# Edits to a minibinder against a MarR-family transcriptional regulator

The target is a DNA-binding transcriptional regulator of the MarR family.

Target sequence: MKHRLVYLLNVGHRRLQRWSQARAARGGVTAAQSGLLFFLGTHDGALMSEAAAALDLGAPGMSGLADRTERAGLIERRADENDGRASRLWLTDAGRSARQRAKAGMTDLNARLTEGFTEAEIDVVARWLTSLQTRFPVAGDEGDGGDGGDERDERDD

Starting binder, the first template: GEDDEDDLSDEEYDRRTERIQSRYVFRALLYMHNQGMDPGSPEGLRVLRRAWRRARREVRQLR

The predicted pose of the binder on its target:
């Protein structure tokens, strides 16, 4: 049923995206917030300027993300001891917990996706889905497989 | 309506910004998961940086 496979693929993708966003809105953490929490997991107490540089956020973008994450109770903003005009970002206990749940969430997602199917059945599905990458190449795959962006970003795969 | 795309309130701009950022970061997290990559590692943070850079390009189209 070739017709149903394209439809099912599109619906499944959209459902997964909506489910992930709805879970974040229902007291979870958005993916953007999770990214900040992952950074702070290895850079707790970083200056806002350091976080902005590390994540390639502009100052307004960093301020907005920090505001939303602080409102969610996941970080605290404190004045720097040596420069009272600078702010440092610290994980709260809730933030550390949210970071761990975000880290585990992809594993949980795979378990949810495979529920009710045998390992052999999932192997067939995985092989089929993987094959689509070679059957439907896009221009970026041949010349843009690296981490692209600035002048150091050479596309030689 | 169409005012949401051409003349966005600050609230709607922030909401759309969060949605765009989360879409790109979610894709990066999937990529890192498939590679066995820790998101907090130097490699993982580089992937996250690229995701935010791409999100910023789209966010600039809001205003």
């Amino acid at each position: 049923m070739k017709h149903r496979l394209v439809y099912l693929l599109n619906v499944g993708h959209r459902r997964l995206q909506r489910w992930s966003q709805a879970r974040a809105a229902r007291g979870g953490v958005t993916a953007a917030q999770s990214g900040l929490l992952f950074f702070l997991g290895t850079h707790d107490g970083a200056l806002m300027s350091e976080a902005a540089a590390a994540l390639d956020l502009g100052a307004p973008g960093m301020s907005g993300l920090a505001d939303r994450t602080e409102r969610a109770g996941l970080i605290e903003r404190r004045a720097d001891e040596n420069d009272g005009r600078a702010s440092r970002l610290w994980l709260t206990d809730a933030g550390r917990s949210a970071r761990q749940r975000a880290k585990a969430g992809m594993t949980d997602l795979n378990a949810r996706l495979t529920e009710g199917f045998t390992e052999a059945e999932i192997d067939v599905v995985a092989r089929w889905l993987t094959s689509l990458q070679t059957r439907f190449p896009v221009a970026g795959d041949e010349g843009d497989g690296g981490d692209g962006g600035d002048e150091r970003d050479e596309r030689d795969d | 309506g169409e005012d949401d795309e051409d003349d966005l309130s600050d609230e709607e701009y922030d909401r759309r910004t969060e949605r765009i950022q989360s879409r790109y970061v979610f894709r990066a997290l999937l990529y890192m998961h498939n590679q066995g990559m820790d998101p907090g590692s130097p490699e993982g943070l580089r992937v996250l940086r690229r995701a935010w850079r791409r999100a910023r390009r789209e966010v600039r189209q809001l205003r």

All structures and effects here come from comparing computed models of the complex, and none is measured.

## F26→L

Binder F26, in helix 1, rests against target S20 and M106. With F26→L, the mutant ranks worse than the template. Leucine keeps M106 but loses S20, while binder R19 gains contact with target Q21. The smaller side chain probably covers this patch less fully in the starting pose.

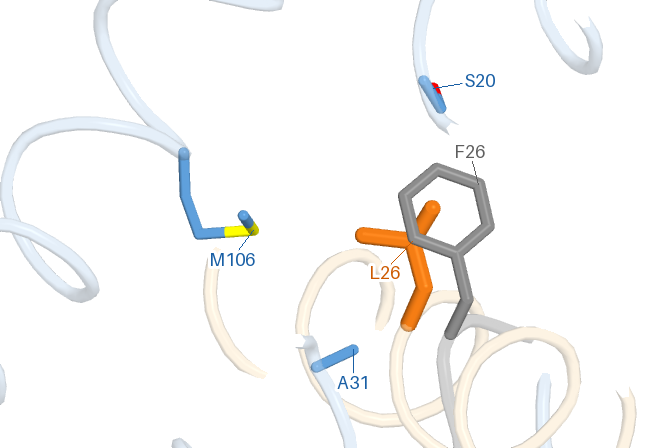
F26→L beside target S20, A31 and M106, with the old side chain in gray, the new one in orange and target residues in blue. In every panel, a dashed line is a polar contact in that particular model; the discussion ignores those that don't recur across predictions.

## L45→I and R49→V

In binder helix 2, L45 touches target F39, and R49 lies along target L55 and D56. Together, L45→I and R49→V are predicted to be strongly deleterious. The binder can no longer be placed reliably. Two β-branched residues may weaken the helix or lack the necessary reach, but their effects cannot be separated.

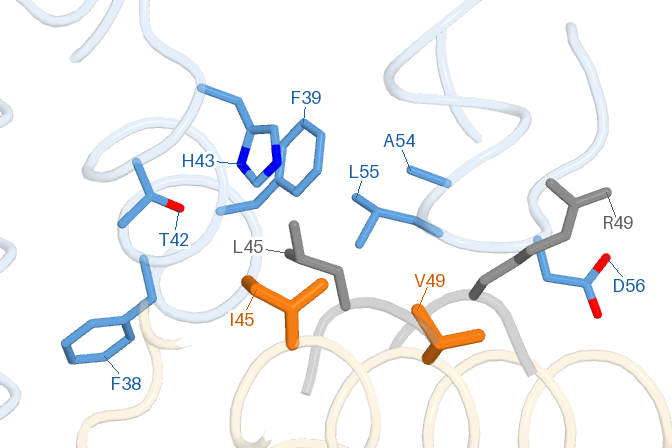
L45→I and R49→V with target F38, F39, L55 and D56.

## V25→I and F26→V

V25→I enlarges a binder residue that sits against target A31 and A32, and F26→V removes the ring touching target S20 and M106. The mutant ranks far worse. Its binding pose is uncertain, so crowding at position 25 and lost packing at 26 are only possible explanations.

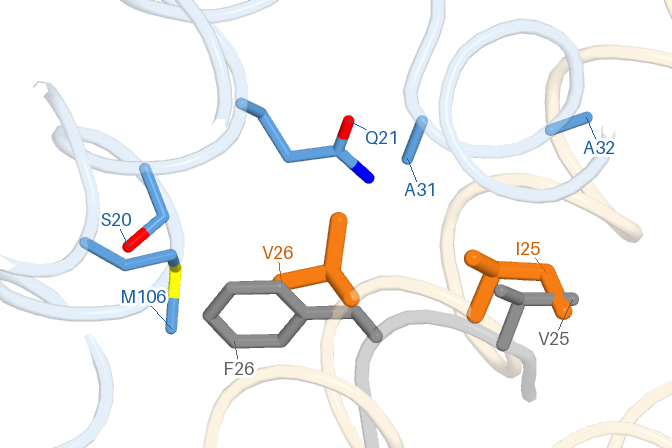
V25→I and F26→V with target S20, A31, A32 and M106.

## S22→H and R46→H

Binder S22 touches target A31 and hydrogen-bonds to the backbone of A31 and A32, whereas binder R46 has no persistent partner. Combining S22→H with R46→H gives a far worse rank. No dependable pose emerges. Histidine may be too bulky so near the target backbone, although the loss of R46 could also matter.

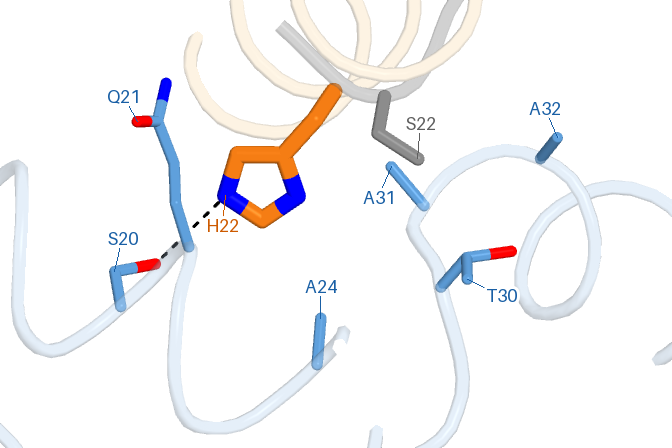
S22→H with target T30, A31 and A32.

## F26→V

Here F26→V alone replaces the ring that meets target S20 and M106. The edit is predicted to be strongly deleterious, and the complex has no well-defined arrangement. Valine is shorter than leucine and less suited to a helix, which may explain its greater cost. This edit could by itself account for the result with V25→I.

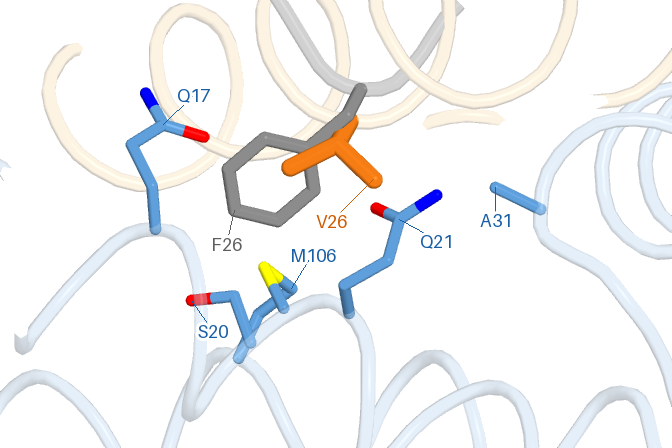
F26→V with target Q17, S20 and M106.

## R49→M

R49→M puts a long, uncharged side chain where binder arginine contacts target L55 and D56. The mutant ranks far worse and has no reliable pose. Since methionine retains much of the reach, the positive charge near acidic D56 may be what matters, even though R49 shows no salt bridge in the template.

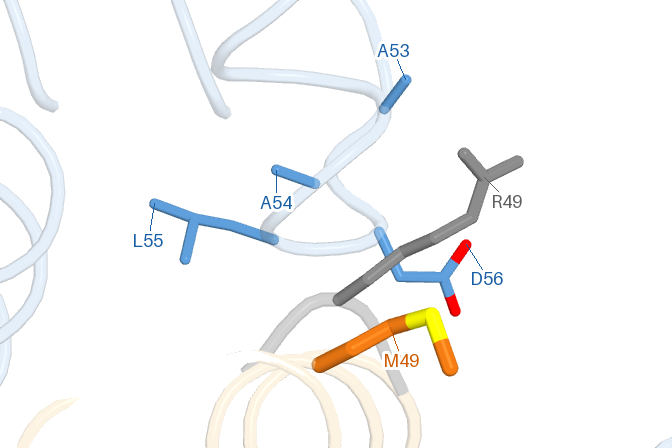
R49→M with target A54, L55 and D56.

## Q21→A

Binder Q21 hydrogen-bonds to target R68, and Q21→A removes its amide. The predicted effect is strongly deleterious. Alanine finds no lasting partner. Binder E18 also loses its packing against target T30, and binder S22 loses its hydrogen bond and packing with target A31. The glutamine therefore seems to help seat this whole stretch of helix 1.

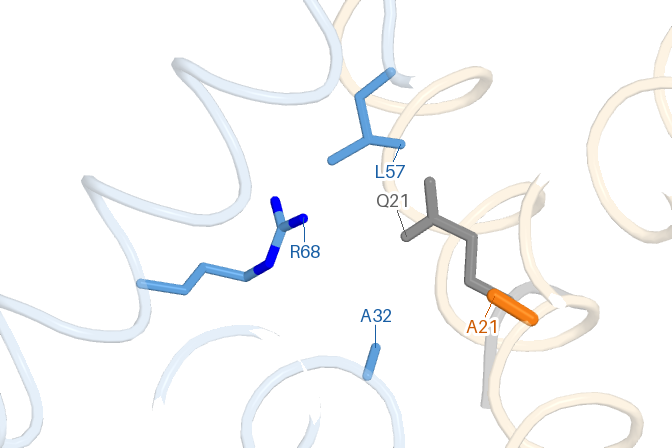
Q21→A with target A32, L57 and R68.

## Q21→Y

Q21→Y exchanges the same hydrogen-bond partner of target R68 for an aromatic ring. This mutant ranks far below the template, and its position on the target is unresolved. Tyrosine can form hydrogen bonds, but its rigid bulk probably cannot reproduce the glutamine's geometry.

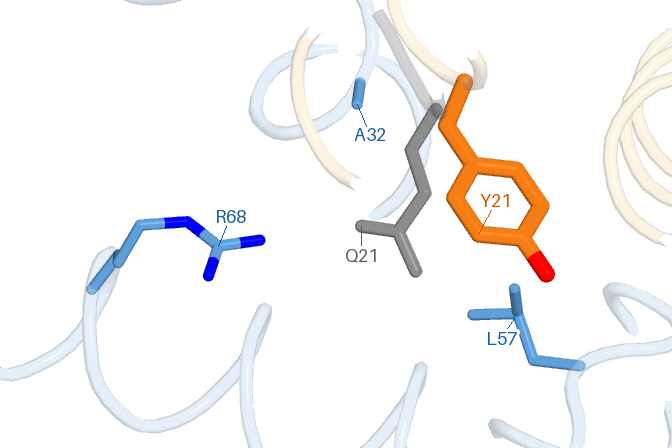
Q21→Y with target A32, L57 and R68.

## S22→V

S22→V replaces the binder serine that hydrogen-bonds to the backbone of target A31 and A32. It is predicted to be strongly deleterious, leaving no trustworthy pose. Valine has no polar side-chain group to offer that backbone, and its branch may also crowd the site.

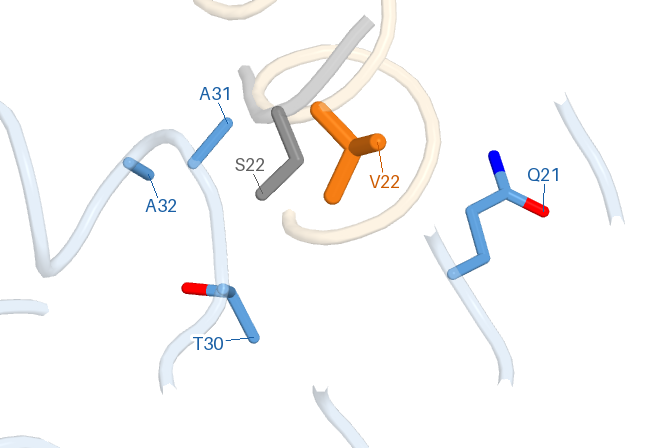
The S22→V mutant laid onto the template's pose, with target T30, A31 and A32.

## E18→N and Q21→R

Binder E18 hydrogen-bonds to target T30 and forms a salt bridge with target R68, the partner of binder Q21. With E18→N and Q21→R, the design ranks far worse. Its contacts cannot be assigned with confidence. Removing an acid and adding a base beside R68 plausibly turns attraction into repulsion, though neither edit is tested alone.

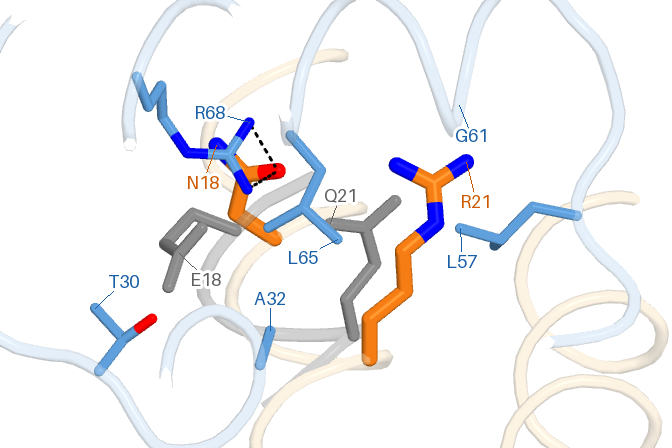
E18→N and Q21→R with target T30, L65 and R68.

## F26→L and R27→I

The template is still the starting design, in which F26 contacts target S20 and M106 and R27 only grazes target Q17. The mutant carrying F26→L and R27→I ranks better and becomes the template.

The pose shifts. L26 contacts target M106, I27 brushes target H13, and binder R50 gains a salt bridge to target D144. Because F26→L alone ranks worse, R27→I appears to make the difference, at least alongside leucine. Its faint contact does not explain the gain, which may come from the reseating of the binder.

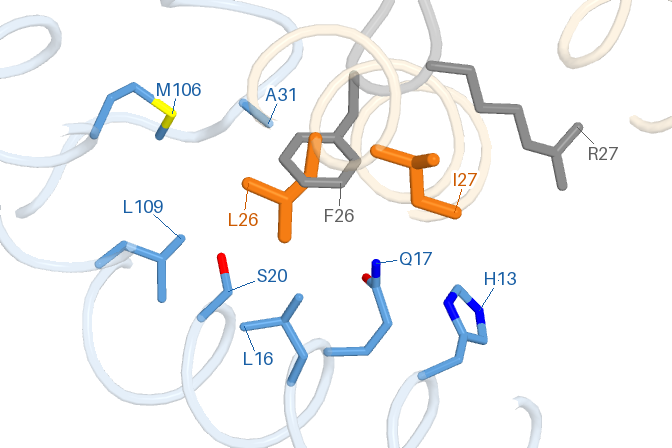
F26→L and R27→I with target H13, Q17, S20 and M106.

## L26→F and R53→K

L26→F restores the ring at a position touching target M106, and R53→K alters a binder residue that forms salt bridges with target D56 and E154. The pair is predicted to be deleterious and is not kept. F26 now meets target L109, K53 hardly reaches D56, and the bridge from binder R50 to target D144 disappears. Weaker charge pairing is a plausible cause, but the ring may contribute.

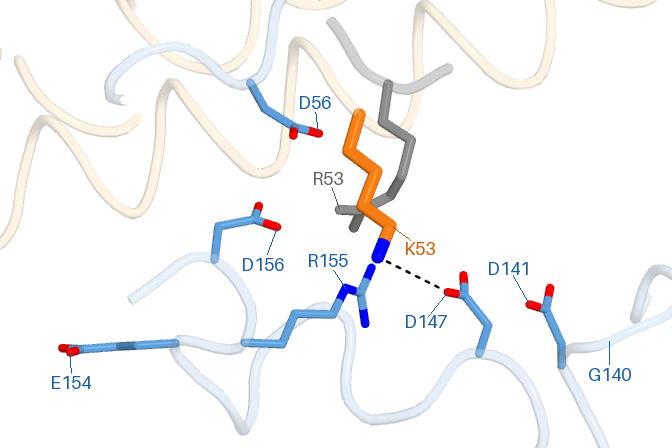
R53→K with target D56 and E154.

## H33→A

Binder H33, in helix 1, lies against target M106 and T107. H33→A is predicted to be beneficial and is carried forward. Alanine keeps M106 and meets target N110 in place of T107. A small, helix-favoring residue may fit this surface more easily, apparently outweighing the contacts lost between binder R50 and target D144 and between binder W52 and target L65.

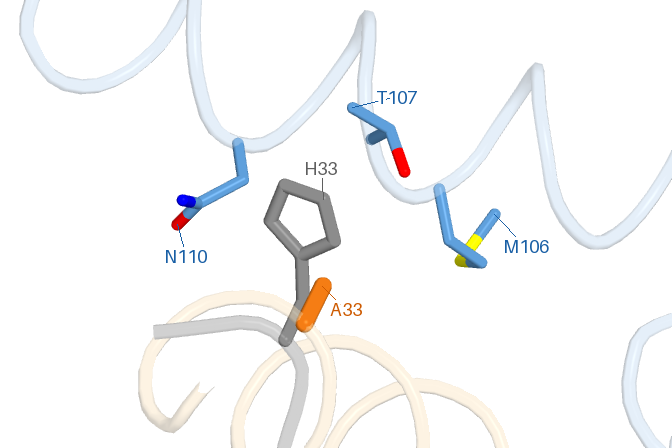
H33→A with target M106, T107 and N110.

## D14→E

D14→E lengthens a binder acid that only skims target G64 and R68. The edit is predicted to be neutral, so the template retains D14. Glutamate does form a salt bridge with R68. It may add little because binder E18 already pairs with that arginine.

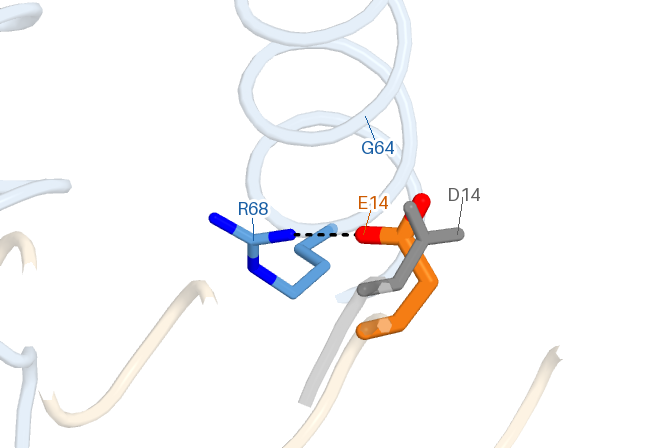
D14→E with target G64 and R68.

## L29→I and W52→F

Binder L29 contacts target A31, F38 and M106, while binder W52 sits among target A32, G35, L55 and L57. With L29→I and W52→F, the mutant ranks better, and both edits enter the template.

I29 keeps the same partners, and F52 adds target L65 to those of the tryptophan. Binder D14 gains packing with target R68 and a salt bridge to target R71, and binder Q21 recovers its hydrogen bond to R68. Meanwhile, binder E18 loses its bridge to R68, and binder L26 and L30 lose contact with target M106. The smaller ring may settle better into its nonpolar pocket, but the gain cannot be assigned to either edit alone.

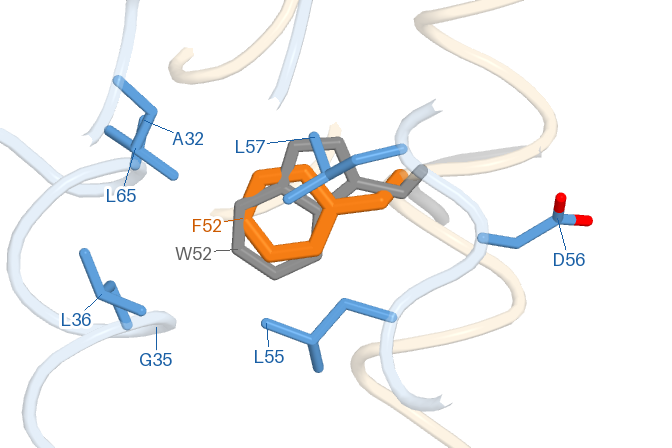
W52→F with target A32, G35, L55, L57 and L65.

## S22→N and L26→F

In this template, S22 still bonds to the backbone of target A31 and A32, and L26 lies against target L16, Q17 and S20. S22→N with L26→F leaves the rank about unchanged, and neither is adopted.

N22 hydrogen-bonds to target T30 and the A32 backbone, while F26 touches target L16, W19 and S20. Binder E18 trades its T30 hydrogen bond for a bridge to target R68, and binder D14 loses its R68 packing and its bridge to target R71. Asparagine is probably tolerated because it is compact and still satisfies the target backbone.

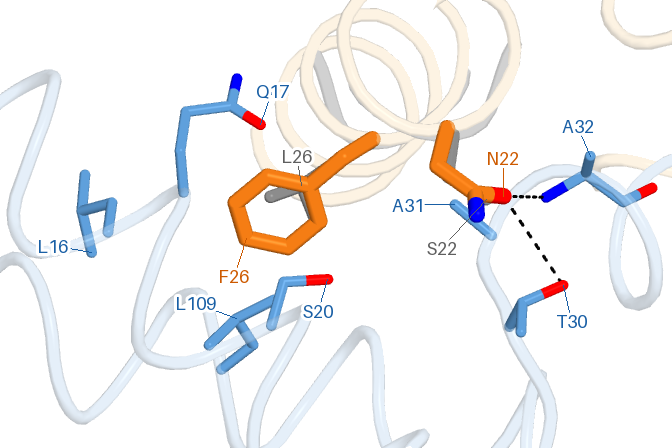
S22→N and L26→F with target L16, S20, T30 and A32.

## R50→Y and R56→Y

Binder R50 forms a salt bridge with target E154, and binder R56 pairs with target D56 while touching L57. Together, R50→Y and R56→Y are predicted to be neutral, and the template stands. Y50 rests against target D150 and Y56 against target G58. The new packing may offset the lost bridges, or those bridges may contribute little.

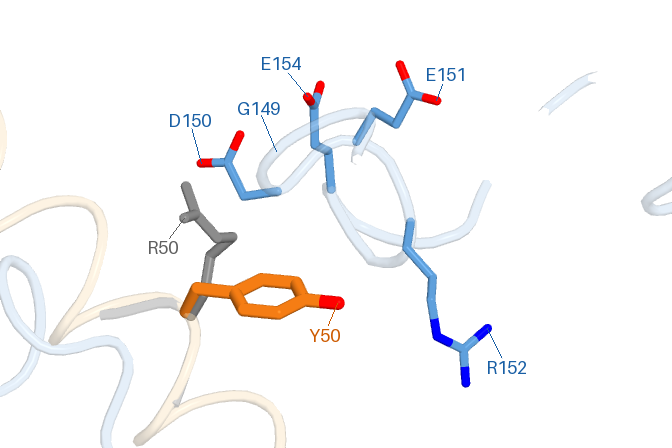
R50→Y with target D150 and E154.

## R57→Y

R57→Y replaces a binder arginine paired with target D156. The mutant ranks about level with the template and is not kept. Tyrosine makes no consistent contact, which suggests that this salt bridge to the target's acidic tail is dispensable.

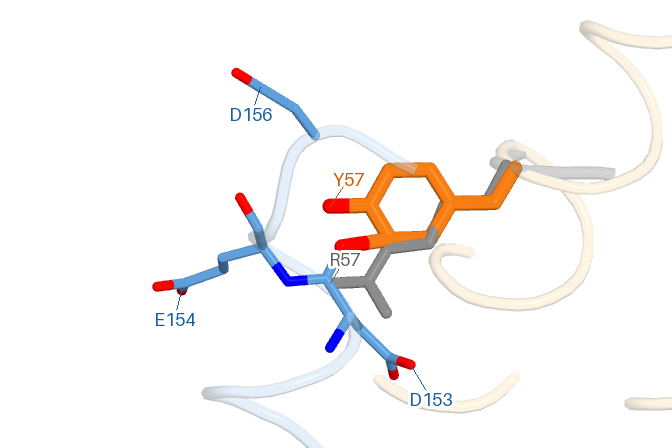
R57→Y with target D153, E154 and D156.

## The final design

The best design carries F26→L, R27→I, L29→I, H33→A and W52→F. It ranks far better than the starting binder, and its interface is predicted with confidence.

Final sequence: GEDDEDDLSDEEYDRRTERIQSRYVLIAILYMANQGMDPGSPEGLRVLRRAFRRARREVRQLR

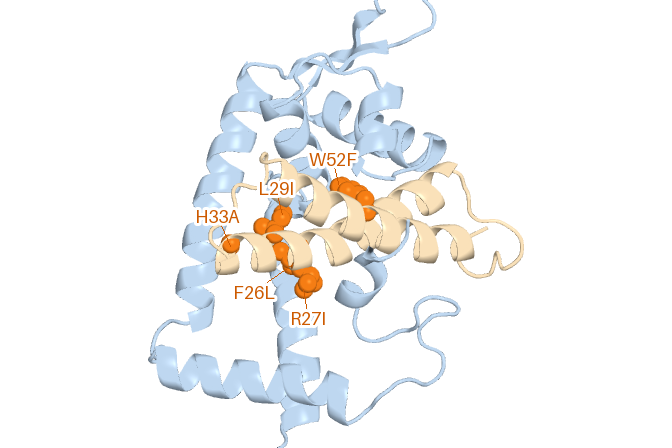
The final complex, with the target in pale blue, the binder in pale orange and side chains that differ from the start as orange spheres.

## What the predictions favor

On binder helix 1, the predictions favor a closely fitted polar group. Acids at 14 and 18 and glutamine at 21 face target T30, R68 and R71. Position 22 suits a compact hydrogen-bonding residue against the target backbone at A31 and A32: serine, or asparagine in the one combination tried. Alanine or tyrosine at 21, valine at 22, and the pairs E18→N with Q21→R and S22→H with R46→H are best avoided.

The nonpolar interface runs through binder V25, L26, I29, L30 and A33, which cover target L16, A31, A32, F38, M106 and L109. Alanine is preferred to histidine at 33. Position 26 accepts leucine or phenylalanine depending on context, but valine is strongly disfavored in the starting design. With leucine there, isoleucine is preferred to arginine at 27.

On helix 2, binder L45, L48 and F52 supply hydrophobic packing around target G35, F38, F39, L55 and L65, with F52 favored in combination with I29. Binder R49 and probably R53, both beside target D56, are best kept as arginine. By contrast, the arginines at 50, 56 and 57 give way to tyrosine with little predicted effect, so a modelled salt bridge alone is a poor guide to which residues matter.